Editing a nanobody against Immunity protein 51

The target was Immunity protein 51 of a polymorphic toxin system from Cohnella herbarum, possibly just one domain of it. Its binding site was a largely helical surface and adjoining loops, mixing acidic and nonpolar side chains. All structures and binding outcomes here were computed rather than measured.

The target sequence: MNKEGTSDKVITSTQKYAPSPDAESLLPFKWVVHANSVSLILSVGSYKNEVFAERADEGFEGNGYEWGSLAAIFIEEIMPELAAQIQFEPKASMFCAYSTDGEALERFALGFKAACEDDALIRDLFSRAELD

The starting binder, a 120-residue nanobody: EVQLVESGGGLVQPGGSLRLSCTTSTSTLSLYIVGWYRQAPGKQRELVASISRRGTTYYADSMKGRFTISRDNARNTVFLEMNNLTTEDTAVYYCNAVLFSGRYPAEDYWGQGTQVTVSS

Predicted starting complex, target first:
């Protein structure tokens, strides 16, 4: 399943995953390629913090675990077909979603970024998030 | 452990209809995102349809308008209604249940499959 490019860029036949086609549009999320998977990551604490701050009285801080919960709700309610392909590995300071299926992760990344930019949608999805 | 059981497969003529069922006696299926997959001889297993816990559905492009996924949580069952079947729909159909979380690795379970054969 190798894809070989003719570009002068550093893309080799050993790379299983192409770089993200929409890296600028995904910011502040970043696309990271590994040997056997791809990841979408976010250093938390800035982007869309106002959404989490609206529920601060309940204990939400906008940490990576809460971002993971929000992303999981997005998948379940908007793109449930991705649930079998997308995994999360958050930390307090970082949201991380990853997959061995690059097309699935790309669809997730584009869809989730778009949902985050839709203030009504993202707040509606977040309203169903629960703290651990 | 979740043990999924598919039923409702069989032999049907082209243009016919079947309804597949997926259930379990060892868990509560309403906790899962459920998908139907199929695998024809010599081909890779492919997603047919899926349904979330809250009822959001997805269909692969080739199944649009012919197949309907639904869930009946009271009966602990997920259905796949298949209409206007053709010989290209001949495959083993598998139920998949995924316990999905933003914090923990997902757990997924598969049934043994039910054969659908479309032949004149």
């Amino acid at each position: 399943m190798n894809k070989e490019g003719t570009s002068d860029k550093v893309i080799t036949s050993t790379q299983k995953y192409a770089p993200s086609p929409d890296a600028e549009s995904l910011l502040p999320f970043k696309w990271v390629v590994h040997a056997n998977s791809v990841s979408l990551i976010l250093s938390v604490g800035s982007y869309k913090n106002e959404v989490f701050a609206e529920r601060a009285d309940e204990g939400f801080e906008g940490n990576g675990y809460e971002w993971g919960s929000l992303a999981a709700i997005f998948i379940e309610e908007i793109m449930p077909e991705l649930a079998a392909q997308i995994q999360f590995e958050p930390k307090a300071s970082m949201f991380c979603a990853y997959s061995t299926d690059g097309e699935a992760l790309e669809r997730f990344a584009l869809g989730f970024k778009a949902a985050c930019e839709d203030d009504a949608l993202i707040r509606d999805l977040f309203s169903r998030a629960e703290l651990d | 452990e979740v043990q999924l059981v598919e039923s409702g497969g069989g032999l049907v003529q082209p243009g016919g209809s079947l309804r597949l069922s997926c259930t379990t006696s060892t868990s509560t299926l309403s906790l899962y995102i459920v998908g139907w997959y199929r695998q024809a001889p010599g081909k890779q297993r492919e997603l047919v349809a899926s349904i979330s816990r809250r009822g959001t559905t997805y269909y692969a492009d080739s199944m649009k308008g012919r197949f309907t996924i639904s869930r009946d949580n009271a009966r602990n069952t997920v259905f796949l209604e298949m209409n206007n079947l053709t010989t290209e729909d001949t495959a083993v159909y598998y139920c998949n249940a995924v316990l999905f979380s933003g914090r923990y690795p997902a757990e997924d379970y598969w049934g043994q499959g039910t054969q659908v054969t479309v032949s004149s």

Numbering runs sequentially along each chain. Edited residues belong to the binder, and the residues they touch to the target. Each variant was built on, and compared with, the best design so far, the incumbent.

The first variant had glutamate in place of Arg54, a CDR2 residue that formed a salt bridge with the target's Glu77 and lay near its Arg128. Predicted engagement with the target faded sharply. No reliable pose emerged, plausibly because attraction to Glu77 had become repulsion.

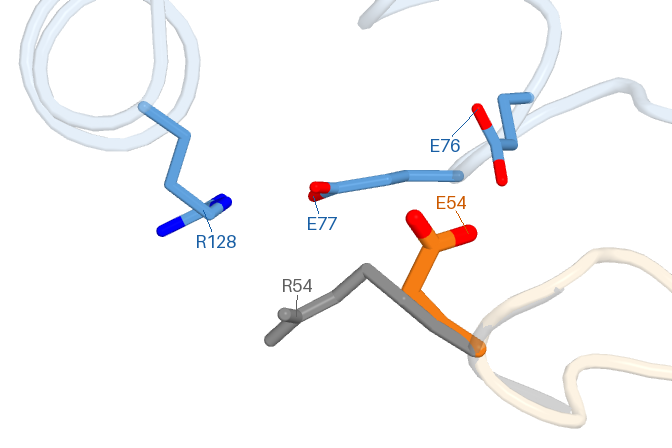
Arg54 to glutamate, overlaid on the earlier pose near target Glu76, Glu77 and Arg128, with the old side chain gray, the new one orange and target residues blue. Throughout, dashed lines are the polar contacts of just the one model drawn; the description keeps to bonds found in a majority of the models.

Next came leucine in place of Ser52, which rested against Glu76 from CDR2. Computationally, this binder bound less well than the incumbent. It could not be docked with confidence, which suggests little room for a larger side chain.

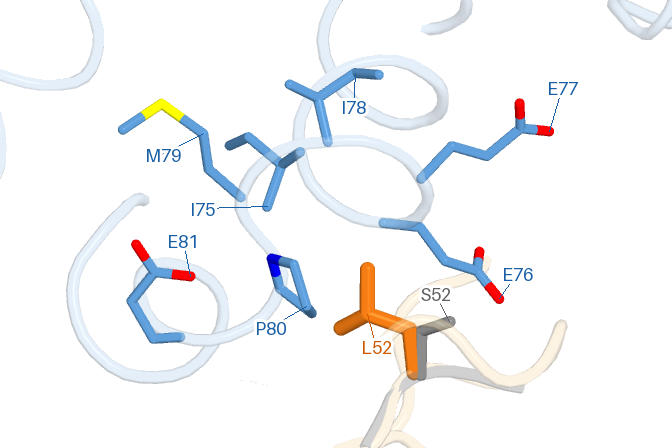
Ser52 to leucine, overlaid on the earlier pose beside target Ile75 through Glu81.

In CDR3, glutamine went in place of Arg103, which lay against Tyr65 and formed a salt bridge with Asp132. The edit was predicted to be highly detrimental to binding. The pose became uncertain, perhaps through the loss of positive charge facing an acidic target.

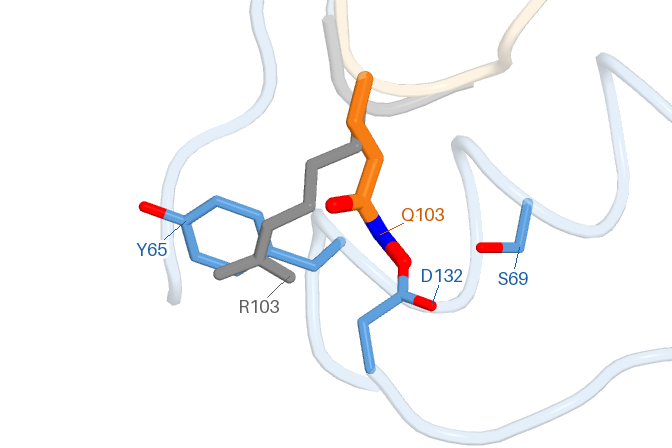
Arg103 to glutamine, with target Tyr65, Ser69 and Asp132.

Another CDR3 variant combined glutamine in place of Ala106, whose backbone hydrogen-bonded to Gln87, with asparagine in place of Asp108, which had no stable contact. Modelled engagement intensified greatly, and this became the incumbent. Gln106 leaned on Gln87 and hydrogen-bonded to the backbone of Ile86, while Asn108 bonded to the backbone of Ala84. Both amides could satisfy exposed backbone groups, and a negative charge was gone, though neither edit was tested alone.

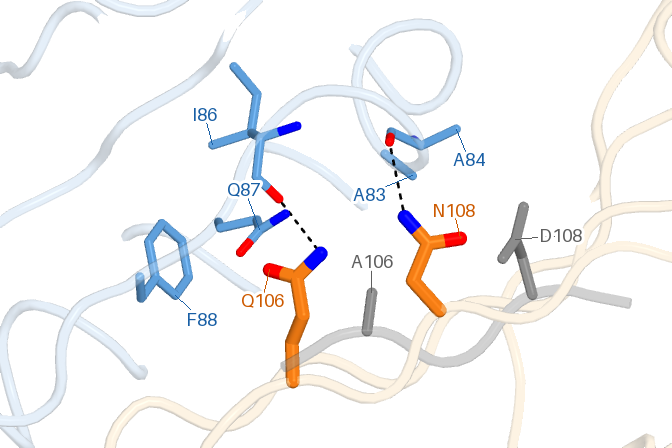
Ala106 to glutamine and Asp108 to asparagine, with target Ala84, Ile86 and Gln87.

Lysine then went in place of Arg103, which now rested on Tyr65 and Asp132. In the model, this binder bound comparably to the incumbent and was not kept. Lys103 made no lasting contact, but the binder's Tyr104 settled on Phe88 and Pro90. Those gains, or the retained charge, may have compensated.

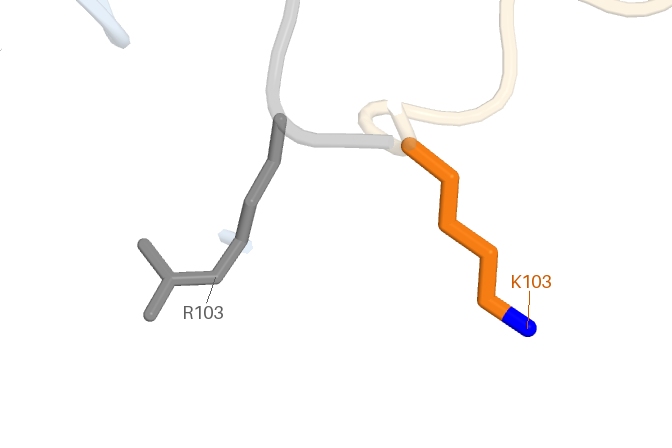
Arg103 to lysine, with the old binder overlaid on the new pose and no target residue near enough to draw.

The following variant had alanine in place of Ser101, serine in place of Pro105 and glutamate in place of Gln106. Ser101 had grazed Phe88 and Asp132, Pro105 had grazed Pro90, and Gln106 had touched Gln87 and bonded to Ile86. The set was computed to be detrimental. Ala101 and Ser105 made no steady contacts, and Glu106 kept Gln87 but lost the hydrogen bond. Glutamate cannot donate to a backbone carbonyl, which may explain part of the decline.

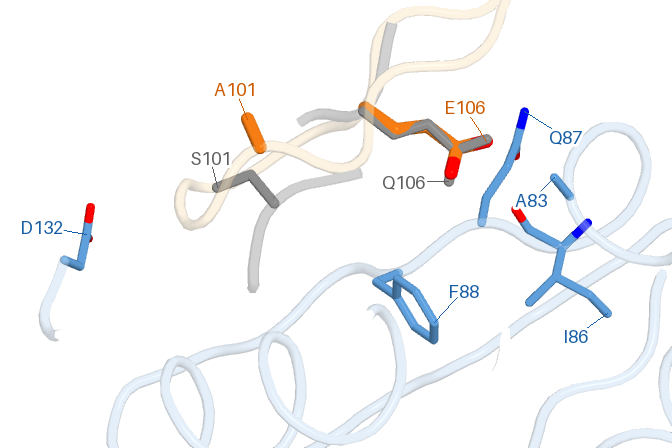
Gln106 to glutamate and Ser101 to alanine, with target Ile86, Gln87, Phe88 and Asp132.

Next were glutamate in place of Tyr58, tyrosine in place of Phe100 and phenylalanine in place of Tyr104. Tyr58 had rested on Glu81, Phe100 had sat among Ala72, Ile75, Ala83, Ile86 and Phe88, and Tyr104 had brushed Pro90. Predicted engagement fell steeply, leaving no trustworthy pose. An acid facing Glu81 and a hydroxyl crowding the pocket were both plausible, unseparated causes.

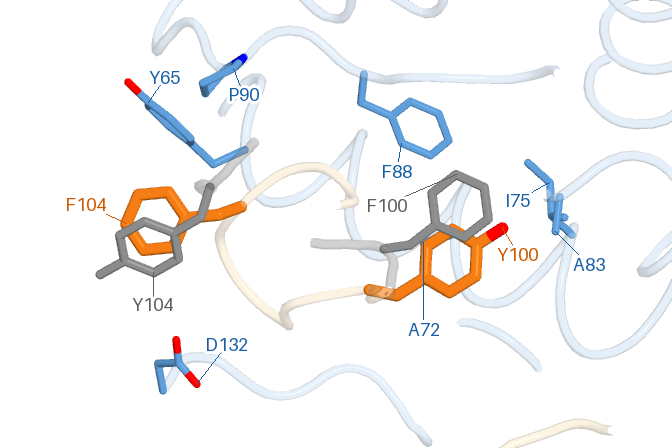
Phe100 to tyrosine and Tyr104 to phenylalanine, with target Ala72, Ile75, Ala83, Phe88 and Pro90.

Another variant put valine in place of Thr56, which skimmed Glu76 and Glu77, phenylalanine in place of Tyr58, against Glu81, and histidine in place of Phe100, in the pocket. Computationally, it bound favorably compared with the incumbent and replaced it. Val56 packed against Glu77 and Pro80, and Phe58 stayed on Glu81. His100 kept most of the pocket contacts and hydrogen-bonded to the backbones of Ala83 and Ile86. A polar ring seemed to suit a greasy pocket edged with backbone, although the credit could not be assigned to one edit.

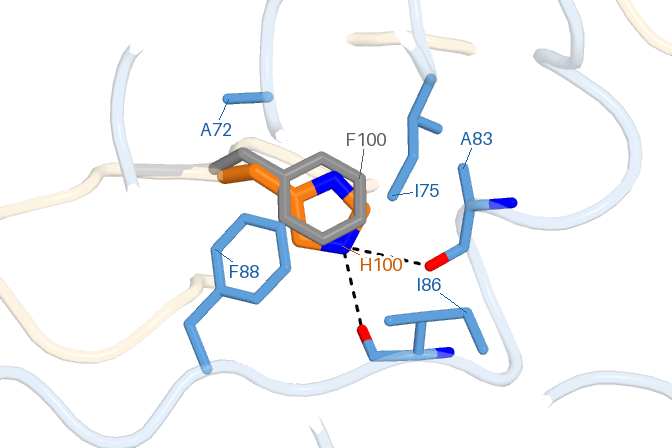
Phe100 to histidine, with target Ala72, Ile75, Ala83, Ile86 and Phe88.

Serine then went in place of Arg53 in CDR2, which held Glu76 through packing, a salt bridge and a backbone hydrogen bond. The edit was predicted to be beneficial and was carried forward. Ser53 kept the backbone bond and added one from its hydroxyl to Glu76. A short side chain may have fitted more easily, outweighing the lost salt bridge.

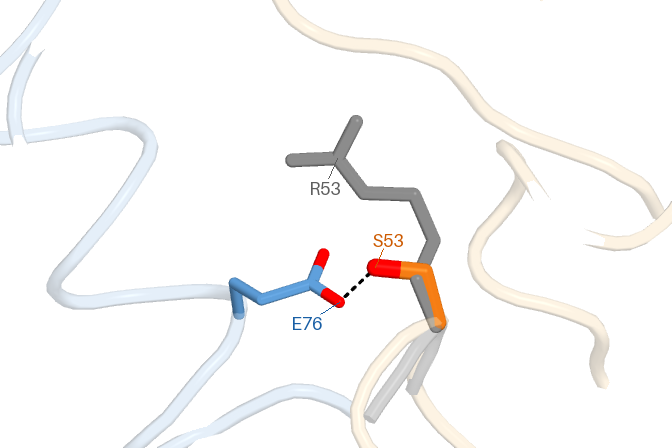
Arg53 to serine, with target Glu76.

Back in CDR3, lysine went in place of Gly102, which lightly touched Tyr65, Gly68, Ser69 and Pro90. Modelled engagement weakened. Lys102 only brushed Glu130 and Asp132, although the binder's Tyr104 and Gln106 gained contacts. The loop may have needed glycine's small size or flexibility.

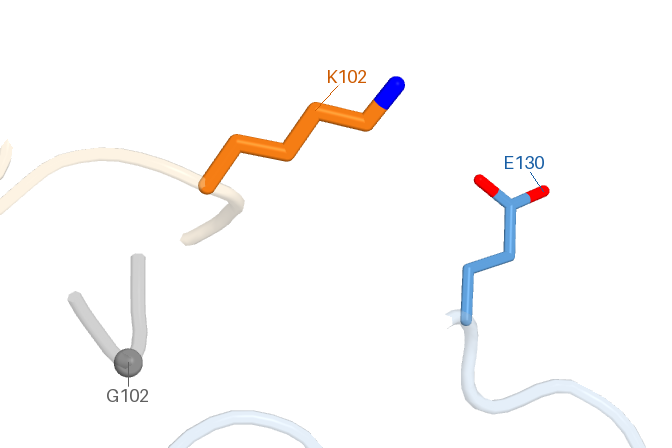
Gly102 to lysine, with the old binder overlaid on the new pose and target Glu130.

Tyrosine then returned in place of Phe58, against Glu81. In the model, this binder bound about as well as the incumbent, which stayed. Tyr58 made the same contact, so the hydroxyl appeared unimportant, and the earlier three-edit gain probably owed more to Val56, His100 or both.

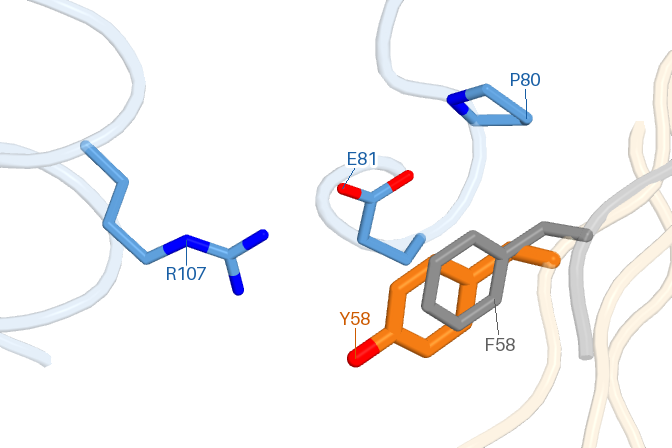
Phe58 to tyrosine, with target Pro80, Glu81 and Arg107.

A CDR2 pair followed: glutamate in place of Ser50, which grazed Pro80 and Glu81, and tyrosine in place of Ser52, which lay against Glu76 and bonded to its backbone. The pair was computed to be severely detrimental, and no convincing pose was found. Bulk at position 52 would echo the leucine result, but an acid near Glu81 could also have contributed.

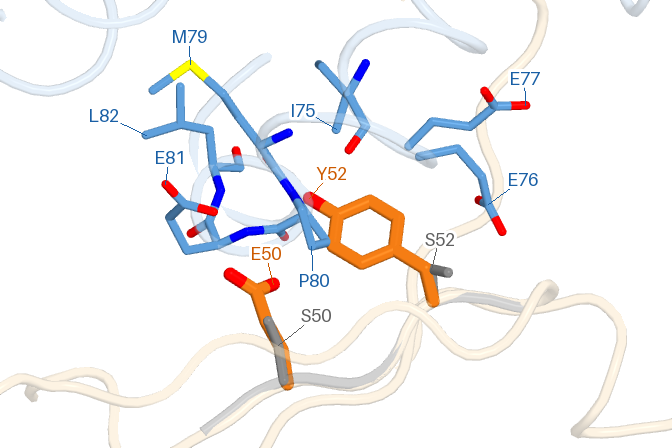
Ser52 to tyrosine and Ser50 to glutamate, overlaid on the earlier pose near target Glu76, Pro80 and Glu81.

Alanine was tried in place of Ser53, whose backbone and hydroxyl both bonded to Glu76. Predicted engagement remained steady, and serine was retained. Ala53 kept just the backbone bond, suggesting that serine's advantage over arginine lay more in its size than its hydroxyl.

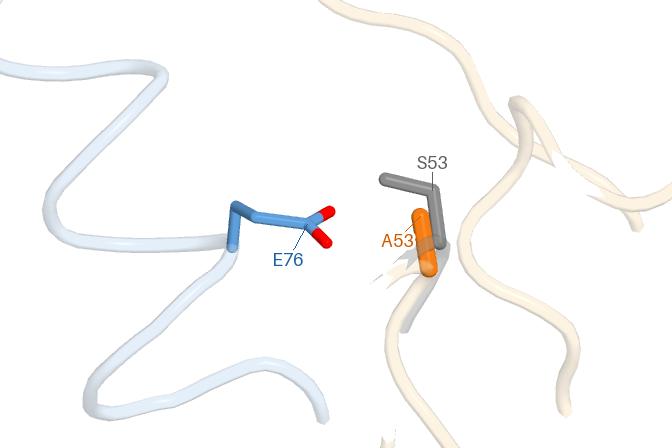
Ser53 to alanine, with target Glu76.

Leucine then went in place of Arg103, by now resting only on Tyr65. Computationally, this binder bound unfavorably compared with the incumbent. Leu103 touched both Tyr65 and Asp132, so contacts did not explain the drop. Taken with glutamine and lysine, it hinted that positive charge mattered here even without a salt bridge.

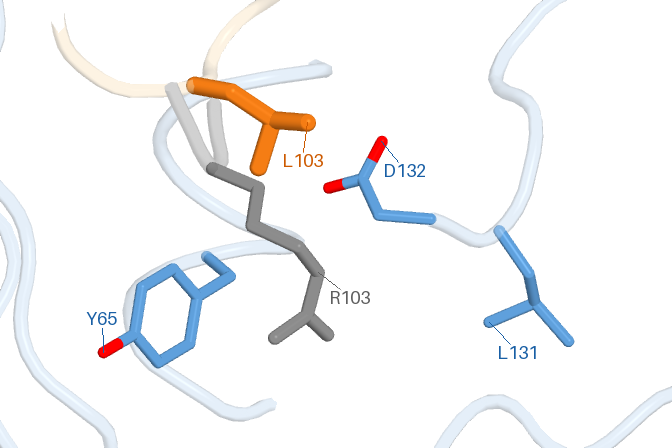
Arg103 to leucine, with target Tyr65, Leu131 and Asp132.

Leucine also went in place of Phe58, the ring against Glu81. The edit was predicted to be very detrimental. Leu58 touched Pro80 and Glu81, while the binder's Val56 lost Pro80. These small shifts hardly accounted for so large a fall, but a flat ring may have covered this surface better than a branched chain.

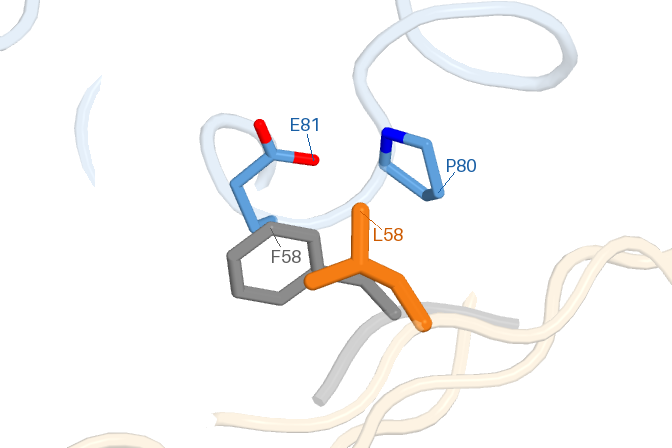
Phe58 to leucine, with target Pro80 and Glu81.

A further variant had histidine in place of Ser53, bonded to Glu76, arginine in place of Phe58, against Glu81, and glutamine in place of Gly102, lightly touching the patch around Gly68. Modelled engagement faded. Arg58 formed a salt bridge with Glu81, and Gln102 packed into its patch and bonded to the backbone of Gly68, but His53 lost the hydrogen bonds to Glu76. The new contacts apparently could not offset some combination of lost bonds, a missing ring and a stiffer loop.

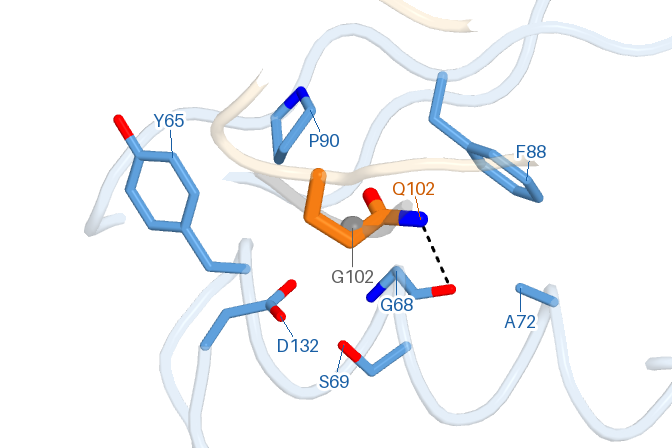
Gly102 to glutamine, with target Tyr65, Gly68, Ser69 and Phe88.

The best design overall was the variant that introduced Ser53, which also carried Val56, Phe58, His100, Gln106 and Asn108. It was predicted to bind far better than the start, with a confidently modelled interface.

Its sequence: EVQLVESGGGLVQPGGSLRLSCTTSTSTLSLYIVGWYRQAPGKQRELVASISSRGVTFYADSMKGRFTISRDNARNTVFLEMNNLTTEDTAVYYCNAVLHSGRYPQENYWGQGTQVTVSS

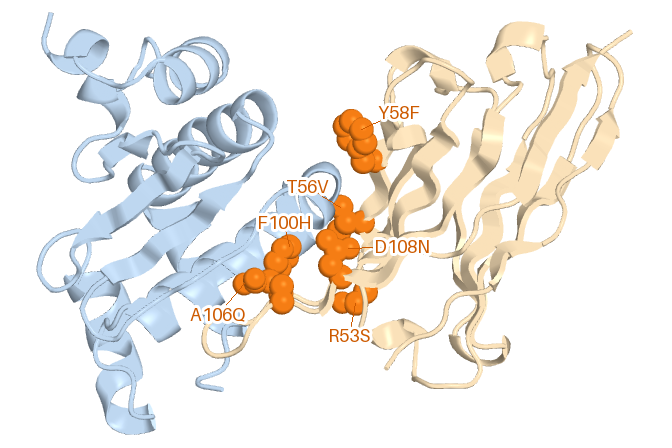
The final complex, with the target pale blue, the binder pale orange and side chains that differ from the start as orange spheres.

Along the target's stretch from Glu76 to Glu81, the predictions favored small binder residues at 52 and 53, arginine at 54 facing Glu77, and an aromatic ring at 58. In CDR3 they favored glycine at 102 and a positive charge at 103. They also favored two groups of edits, each assessed only together: valine at 56 over Pro80 with histidine at 100 in the pocket by Ile75 and Phe88, and amides at 106 and 108 bonding to the target's backbone between Ala84 and Phe88. They argued against bulk at 52 or 102, leucine at 58, a neutral residue at 103, and new acids facing this already acidic surface, most clearly at 54.